Client: My target is a WXG100 family type VII secretion target from Nocardia: MADSIEVDVDALTKAADLPEEVSRKVRGVIDTLNGTLTGIENDSSNQPWGNDKSGKKFADGDKGYKATRKNMIEGGYSMADALHQFADGERTAADQFRASEGGSTEGLGG

My starting design is a 76-residue minibinder: SLREVLRSILLEVMRENARILRRVVRRSKNGRPARREQLRRIFRRLFRNNFRGKGILPPEETEREVDAAVDYILSV

Modelled complex:
């Protein structure tokens, strides 16, 4: 295998741009979806499932629309957070390598 | 479903980041040598901490994808 390996720390810092941009786009999509659906759901005079018994069963039951969409929205935000934290991790790793090349650095960790 | 789409995006982003990070890692001819095991530890932490426990991948799949990504990056 390779006997000696080094890292382009400036390129590593720029690598964070990808997950950060995807994180922003995912969060934007989820924000729009969440806001749009919440607006529709709070308009009691024009709910798309109706305010009769059938509409409420669709929306509010154990496997209903509202519970399912809440889980999906939370999953989307969790993904955006994970991508942002990955970008931060790449920047932190680049900083660690810079400190290591400029001198010994103890205690840098997760 | 939205979850399936998000999972697919996550996996593709992980793989694209591995491709980018592989280009960041170089064999040293005239530079200061980097330590393979130090880099493995750092990159493994980077991938693992961001995806474990987020509910997007099962834990076993997370570990497999992390190990595959790090092995790919360091196979230069």
């Amino acid at each position: 295998m390779a006997d000696s390996i080094e890292v382009d720390v400036d390129a590593l810092t720029k690598a964070a741009d990808l997950p950060e941009e995807v994180s922003r786009k995912v969060r934007g999509v989820i924000d729009t979806l969440n806001g749009t659906l919440t607006g529709i759901e709070n308009d009691s005079s024009n709910q798309p499932w109706g305010n009769d018994k059938s509409g409420k069963k669709f929306a509010d039951g154990d496997k209903g629309y509202k519970a399912t969409r809440k889980n999906m929205i939370e999953g989307g935000y969790s993904m955006a957070d994970a991508l942002h934290q990955f970008a931060d991790g790449e920047r932190t790793a680049a900083d660690q390598f810079r400190a290591s090349e400029g001198g010994s650095t103890e205690g840098l960790g997760g | 479903s939205l979850r399936e789409v998000l999972r697919s995006i996550l996996l593709e982003v992980m793989r694209e980041n591995a491709r980018i990070l592989r280009r960041v890692v170089r064999r040293s001819k005239n530079g200061r040598p980097a330590r393979r095991e130090q880099l493995r530890r750092i990159f493994r932490r980077l991938f693992r901490n961001n995806f474990r426990g987020k509910g997007i991948l099962p834990p076993e799949e997370t570990e497999r994808e992390v190990d595959a990504a790090v092995d790919y990056i360091l196979s230069v």

Where do they meet?

Consultant: The binder's first helix lies along the target's helices, from Met72 and Met79 past Pro19 to Ala11 and Leu12. Its second helix covers target Phe86 and Phe97, and a short binder strand pairs with the target strand running from Ser4 to Val7. All structures and binding effects here are computed predictions, not laboratory measurements.

Client: With that design as the template, what is your verdict on R27E?

Consultant: Neutral; predicted binding is flat. Arg27, on the binder strand, only brushes target Ala2, Ser4 and Glu6, and glutamate makes no lasting contact, so little seems to depend on this charge. The template stays.

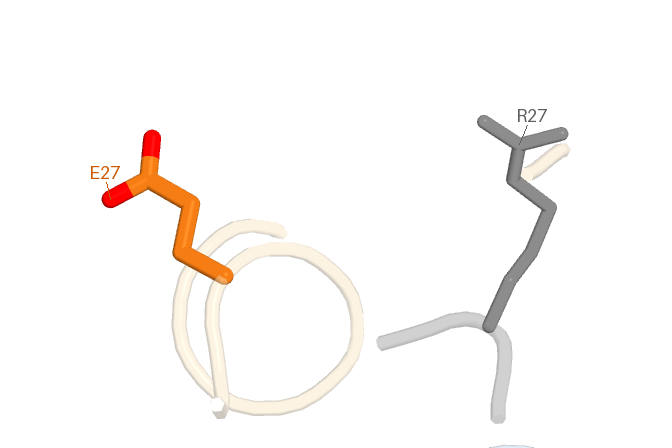
R27E is shown with the old side chain gray and the new one orange; target residues, blue in close-ups, are too distant to appear here. Each close-up shows one of several predicted models, with close polar atoms joined by dashes; a bond that most other predictions lack is treated as absent in the text.

Client: Briefly, what is the expected effect of V13M+V25R?

Consultant: It is expected to diminish binding. In the first helix, Met13 keeps valine's contacts with target Val22 and Leu83 and adds Leu18 and Pro19. On the strand, Arg25 still rests on target Ile5, but binder Ser28 stops packing against target Glu6. Either longer side chain could be responsible.

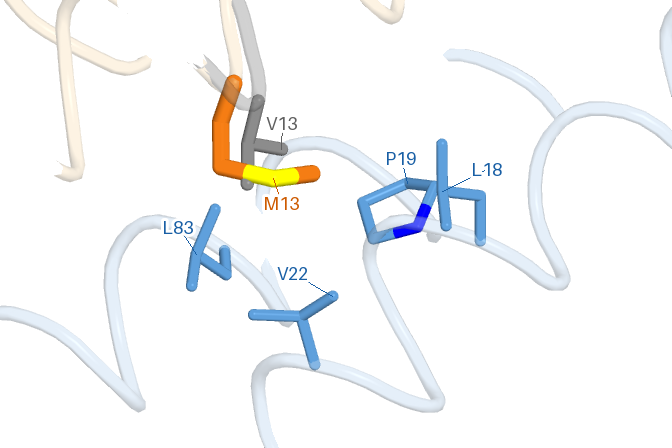
V13M is shown with target Leu18, Pro19, Val22 and Leu83.

Client: Does V24R improve recognition of the target?

Consultant: No, predicted recognition worsens. Val24 ends the binder's first helix, nestling against target Ala11 and Leu12 while its backbone hydrogen-bonds to that of Asp8. The variant cannot be placed reliably; a long, charged side chain probably suits this small nonpolar patch poorly.

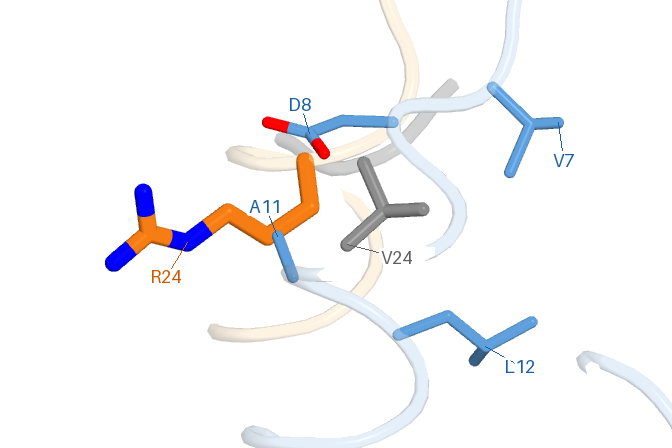
V24R is shown with target Val7, Asp8, Ala11 and Leu12.

Client: Does N17Y undermine what the template does well?

Consultant: Yes, it severely undermines predicted binding. Asn17, in the first helix, fits against target Pro19 and Phe86. With tyrosine the binding arrangement becomes uncertain, perhaps because the ring needs too much room.

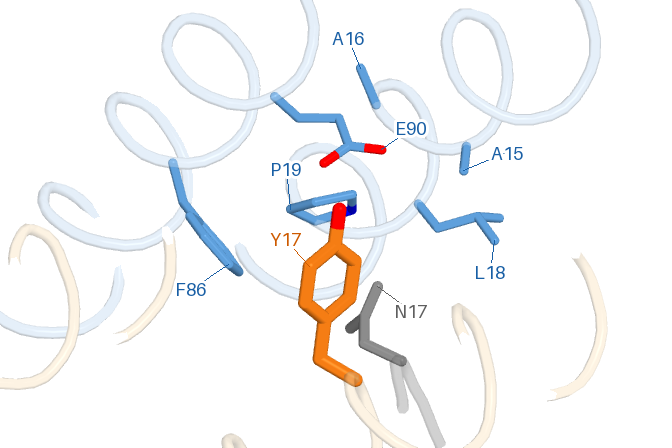
N17Y is shown with target Ala15, Leu18, Pro19, Phe86 and Glu90.

Client: What verdict would you give N17F?

Consultant: Unfavourable; predicted binding goes down, though less than with tyrosine. Phe17 keeps target Pro19 and Phe86 and adds Leu83, but the binder shifts. Despite new contacts elsewhere, its Leu6, Val13 and Glu16 lose target Met79, Val22 and Leu18 respectively. Both variants suggest that a ring here unseats the helix.

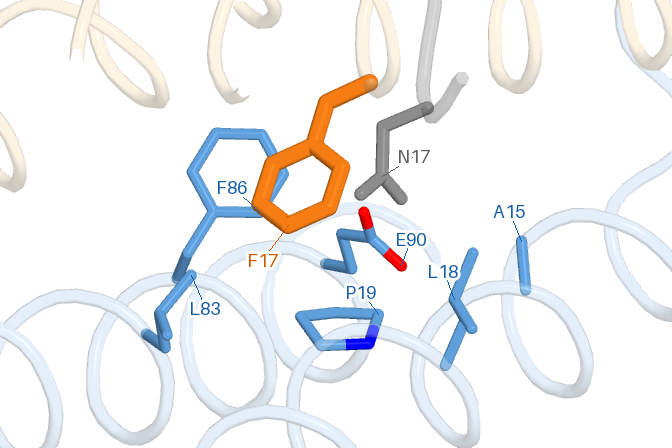
N17F is shown with target Pro19, Leu83 and Phe86.

Client: In short, what should I expect from R27N+R32K?

Consultant: Essentially no effect on predicted binding. Asn27 gives up arginine's faint contacts. In the binder loop, Arg32 only grazes the target, whereas Lys32 hydrogen-bonds to the backbone of target Val7, Phe97 and Arg98, touches Val9 and Phe97, and forms a salt bridge with Glu101. Binder Val24 loses its backbone bond to target Asp8, which may offset those gains. Neither edit is kept.

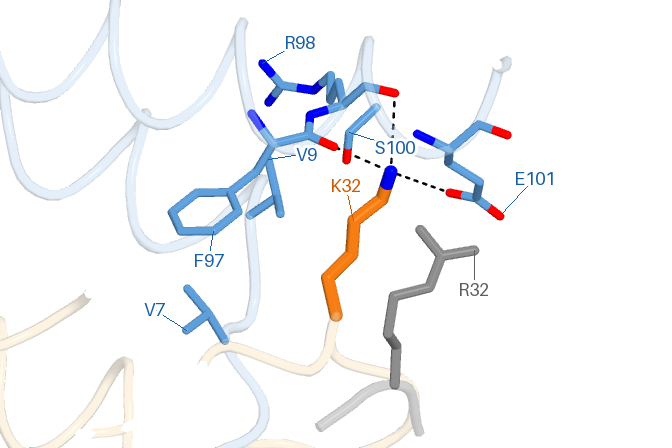
R32K is shown with target Val7, Val9, Phe97, Arg98 and Glu101, with the old binder overlaid on the new pose.

Client: Does L46R confer better recognition?

Consultant: No, modelled recognition worsens sharply. Leu46, in the second helix, lies against target Phe86, Gly89 and Glu90, and arginine leaves no dependable arrangement. Glycine exposes a shallow patch on a helix, which leucine probably covers better than a long, charged group can.

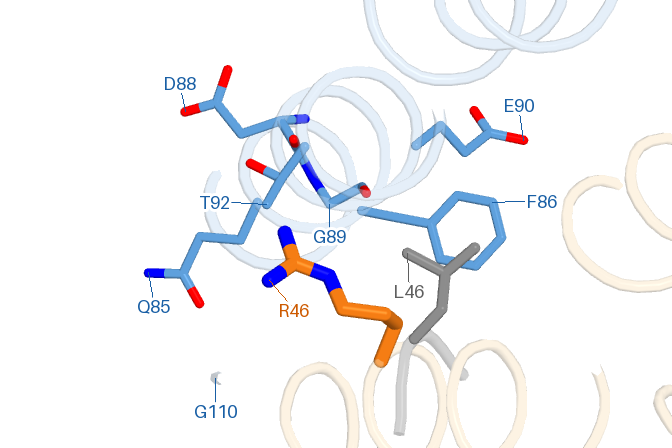
L46R is overlaid on the template's pose beside target Phe86, Gly89 and Glu90.

Client: Does F51R undercut the template?

Consultant: Yes, it is predicted to undercut it badly. Phe51, in the second helix, has no stable target contact, so the contacts do not explain why the variant has no clear placement. The ring may support the binder's own fold.

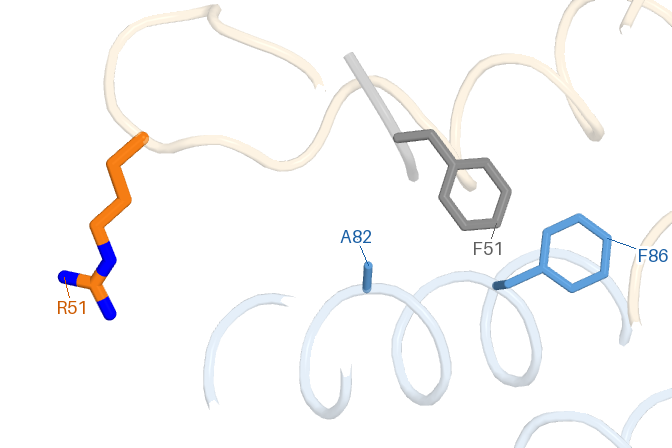
F51R is overlaid on the template's pose near target Ala82 and Phe86.

Client: How do you judge V24L?

Consultant: Very unfavourable; predicted binding falls steeply. Valine's fit against target Ala11 and Leu12 gives way to an uncertain complex. Since nonpolar leucine and charged arginine both fare worse, the constraint is probably size or shape.

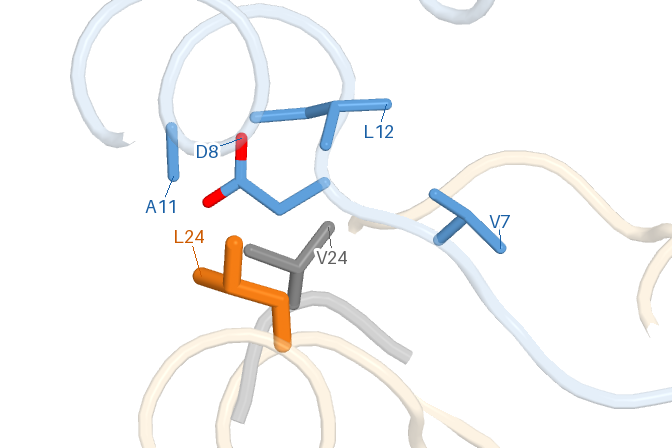
V24L is shown with target Val7, Asp8, Ala11 and Leu12.

Client: For my report, what is the expected effect of S1W?

Consultant: It is expected to diminish binding. Ser1, at the binder's tip, has no persistent target contact, and tryptophan merely skims target Met72. That small change does not explain the loss.

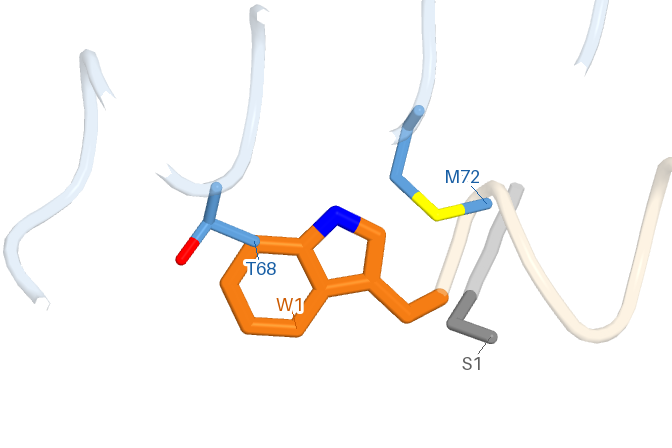
S1W is shown with target Thr68 and Met72.

Client: Does L46Y+K54M improve recognition?

Consultant: No, predicted recognition is far worse. In the template, Leu46 covers the patch around target Gly89, while loop residue Lys54 touches target Ala82 and forms a salt bridge with Asp81. The variant has no trustworthy placement. Tyrosine may crowd the patch and methionine cannot form that bridge, but their effects cannot be separated.

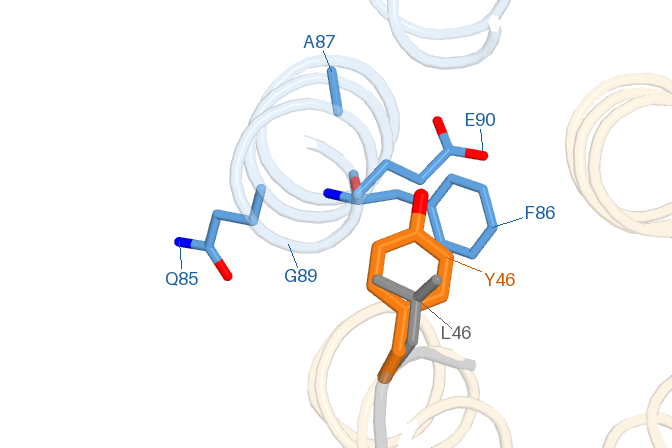
L46Y is overlaid on the template's pose beside target Gln85, Phe86, Gly89 and Glu90.

Client: Does S28E undermine the template's strengths?

Consultant: No, it keeps pace in predicted binding. Like serine, Glu28 pairs with the backbone of target Ser4 and rests against Glu6, while binder Arg35 gains a salt bridge to that glutamate. Backbone pairing may explain the tolerance. The template is unchanged.

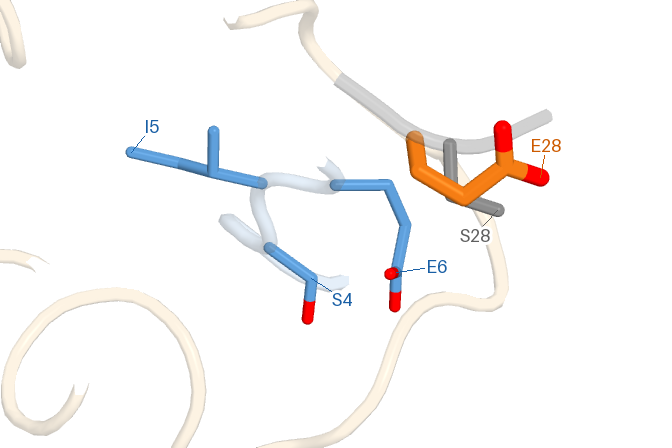
S28E is shown with target Ser4, Ile5 and Glu6.

Client: What is the verdict on L21Y?

Consultant: Strongly unfavourable; computed binding drops a long way. Leu21, in the first helix, only lightly touches target Leu12, Ala15 and Glu90, yet tyrosine leaves the binder's position in doubt. There may be too little space for a rigid ring.

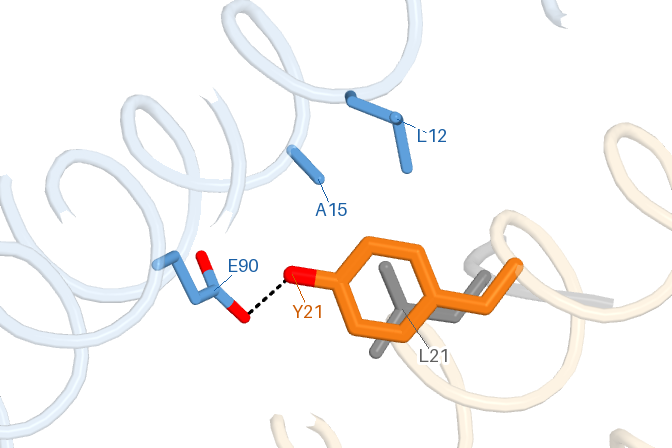
L21Y is shown with target Leu12, Ala15 and Glu90.

Client: What is the short answer on R26Y?

Consultant: It is expected to diminish binding greatly. Arg26, on the binder strand, pairs with the backbone of target Glu6, and the variant has no convincing placement. Tyrosine could in principle make the same bond, so that contact does not explain the result.

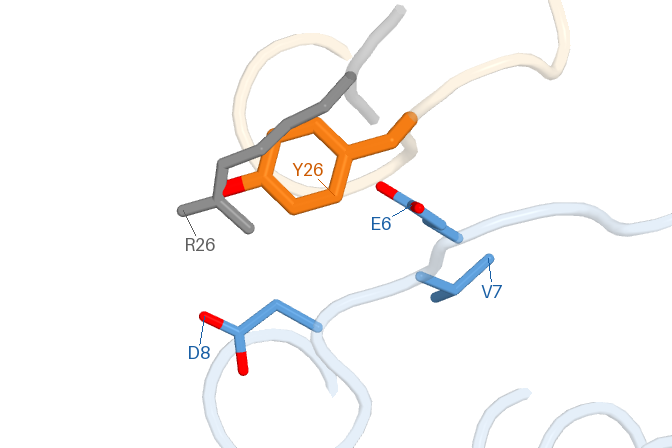
R26Y is shown with target Glu6, Val7 and Asp8.

Client: Does R27S+L46F give better recognition?

Consultant: No, predicted recognition worsens greatly, and neither new side chain can be located with confidence. Binder Arg27 is peripheral and tolerates other replacements, so suspicion falls on losing leucine's fit against target Phe86, Gly89 and Glu90, although this variant does not isolate it.

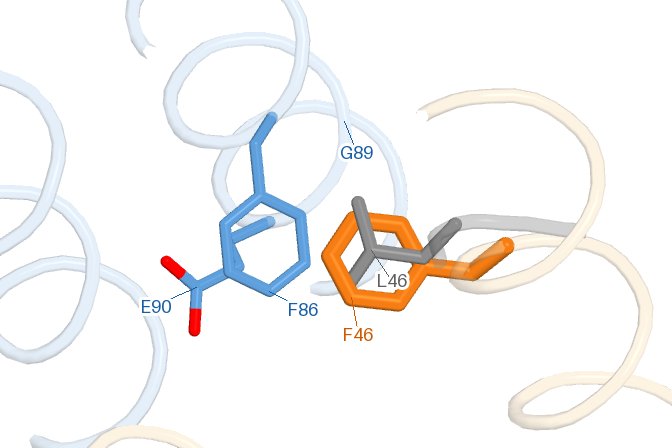
L46F is shown with target Phe86, Gly89 and Glu90.

Client: Does A34G undermine what the template does well?

Consultant: No, it builds on it, improving predicted binding. In the binder loop, Ala34 makes a backbone hydrogen bond with target Ile5, whereas Gly34 has no lasting contact, and binder Leu39 loses target Val7. In exchange, target Glu6 gains a hydrogen bond from the backbone of binder Arg32, plus packing and a salt bridge from Arg35. Glycine's flexibility may let the loop settle differently. This variant becomes the template.

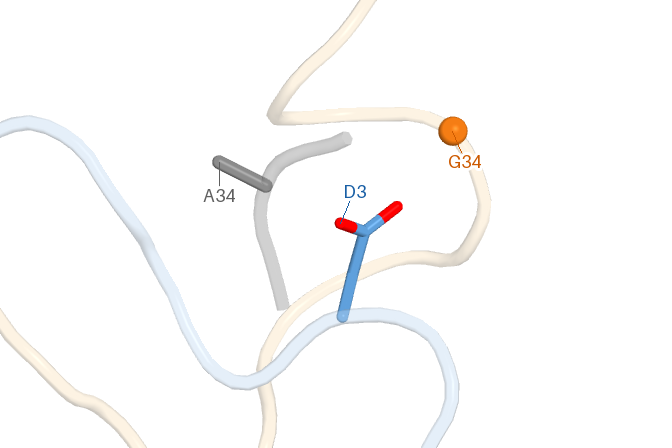
A34G is shown near target Asp3, with the old binder overlaid on the new pose.

Client: What verdict would you give N50A?

Consultant: Favourable; predicted binding goes up. In the second helix, alanine touches target Phe86 as asparagine does. Binder Met14 now reaches that ring too, and Leu39 regains target Val7, although Val13 loses target Leu83 and Arg35 loses a salt bridge to target Glu101. A small nonpolar side chain plausibly lets the helices close around the ring without burying an amide. The edit joins the template.

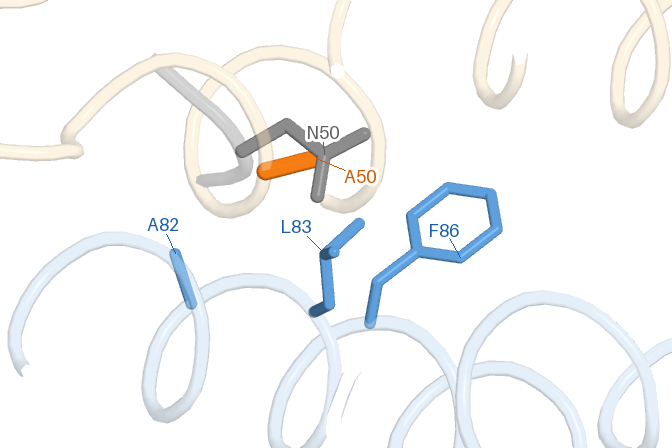
N50A is shown with target Ala82, Leu83 and Phe86.

Client: Briefly, what is the expected effect of R27P+R32E?

Consultant: It is expected to enhance binding. Pro27, like arginine, only brushes the target strand. Glu32 gives up the backbone hydrogen bond to target Glu6 and grazes Ser4 and Ile5, while binder Ser28 gains a hydrogen bond to Glu6. Proline may stiffen the strand, or glutamate may ease repulsion in an arginine-rich stretch, but neither can be credited alone. Both are carried forward.

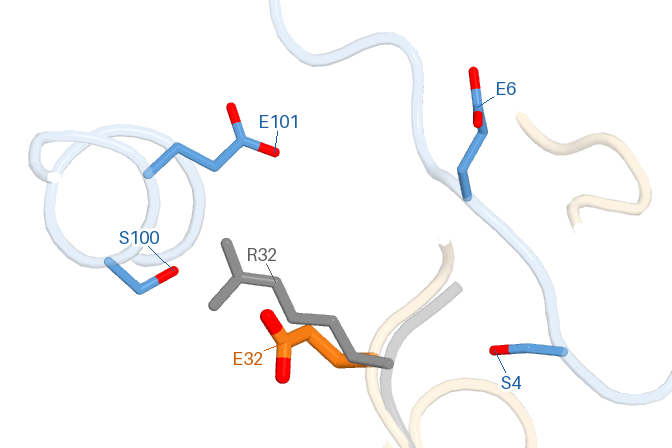
R32E is shown with target Ser4, Glu6, Ser100 and Glu101.

Client: Which design ranks best overall?

Consultant: The one carrying R27P+R32E+A34G+N50A, which is predicted to bind far better than the start: SLREVLRSILLEVMRENARILRRVVRPSKNGEPGRREQLRRIFRRLFRNAFRGKGILPPEETEREVDAAVDYILSV

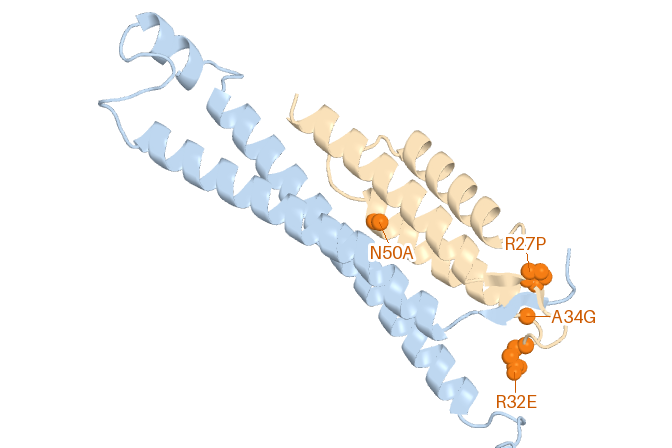
The final complex is shown with the target pale blue, the binder pale orange and side chains that differ from the start as orange spheres.

Client: What does this target want from a binder?

Consultant: The predictions favour closely fitted, mostly nonpolar packing beside a paired strand. Binder Leu2, Leu6, Ile9 and Leu10 cover target Met72 and Met79, while binder Met14, Asn17, Leu46, Phe47 and Ala50 surround target Phe86. Modest size matters: the preferred residues are asparagine at 17, valine at 24, leucine at 21 and 46, and alanine at 50.

Binder Val24, Arg26 and Ser28 supply the backbone bonds to target Asp8, Glu6 and Ser4. Nearby, the predictions favour glycine at 34 and proline at 27 together with glutamate at 32, though none of these grips the target.

They disfavour the aromatic replacements tried at 1, 17, 21 and 26, larger side chains at 24, and arginine or probably a ring at 46. They also favour keeping Phe51, a reminder that a residue can matter without steadily touching the target.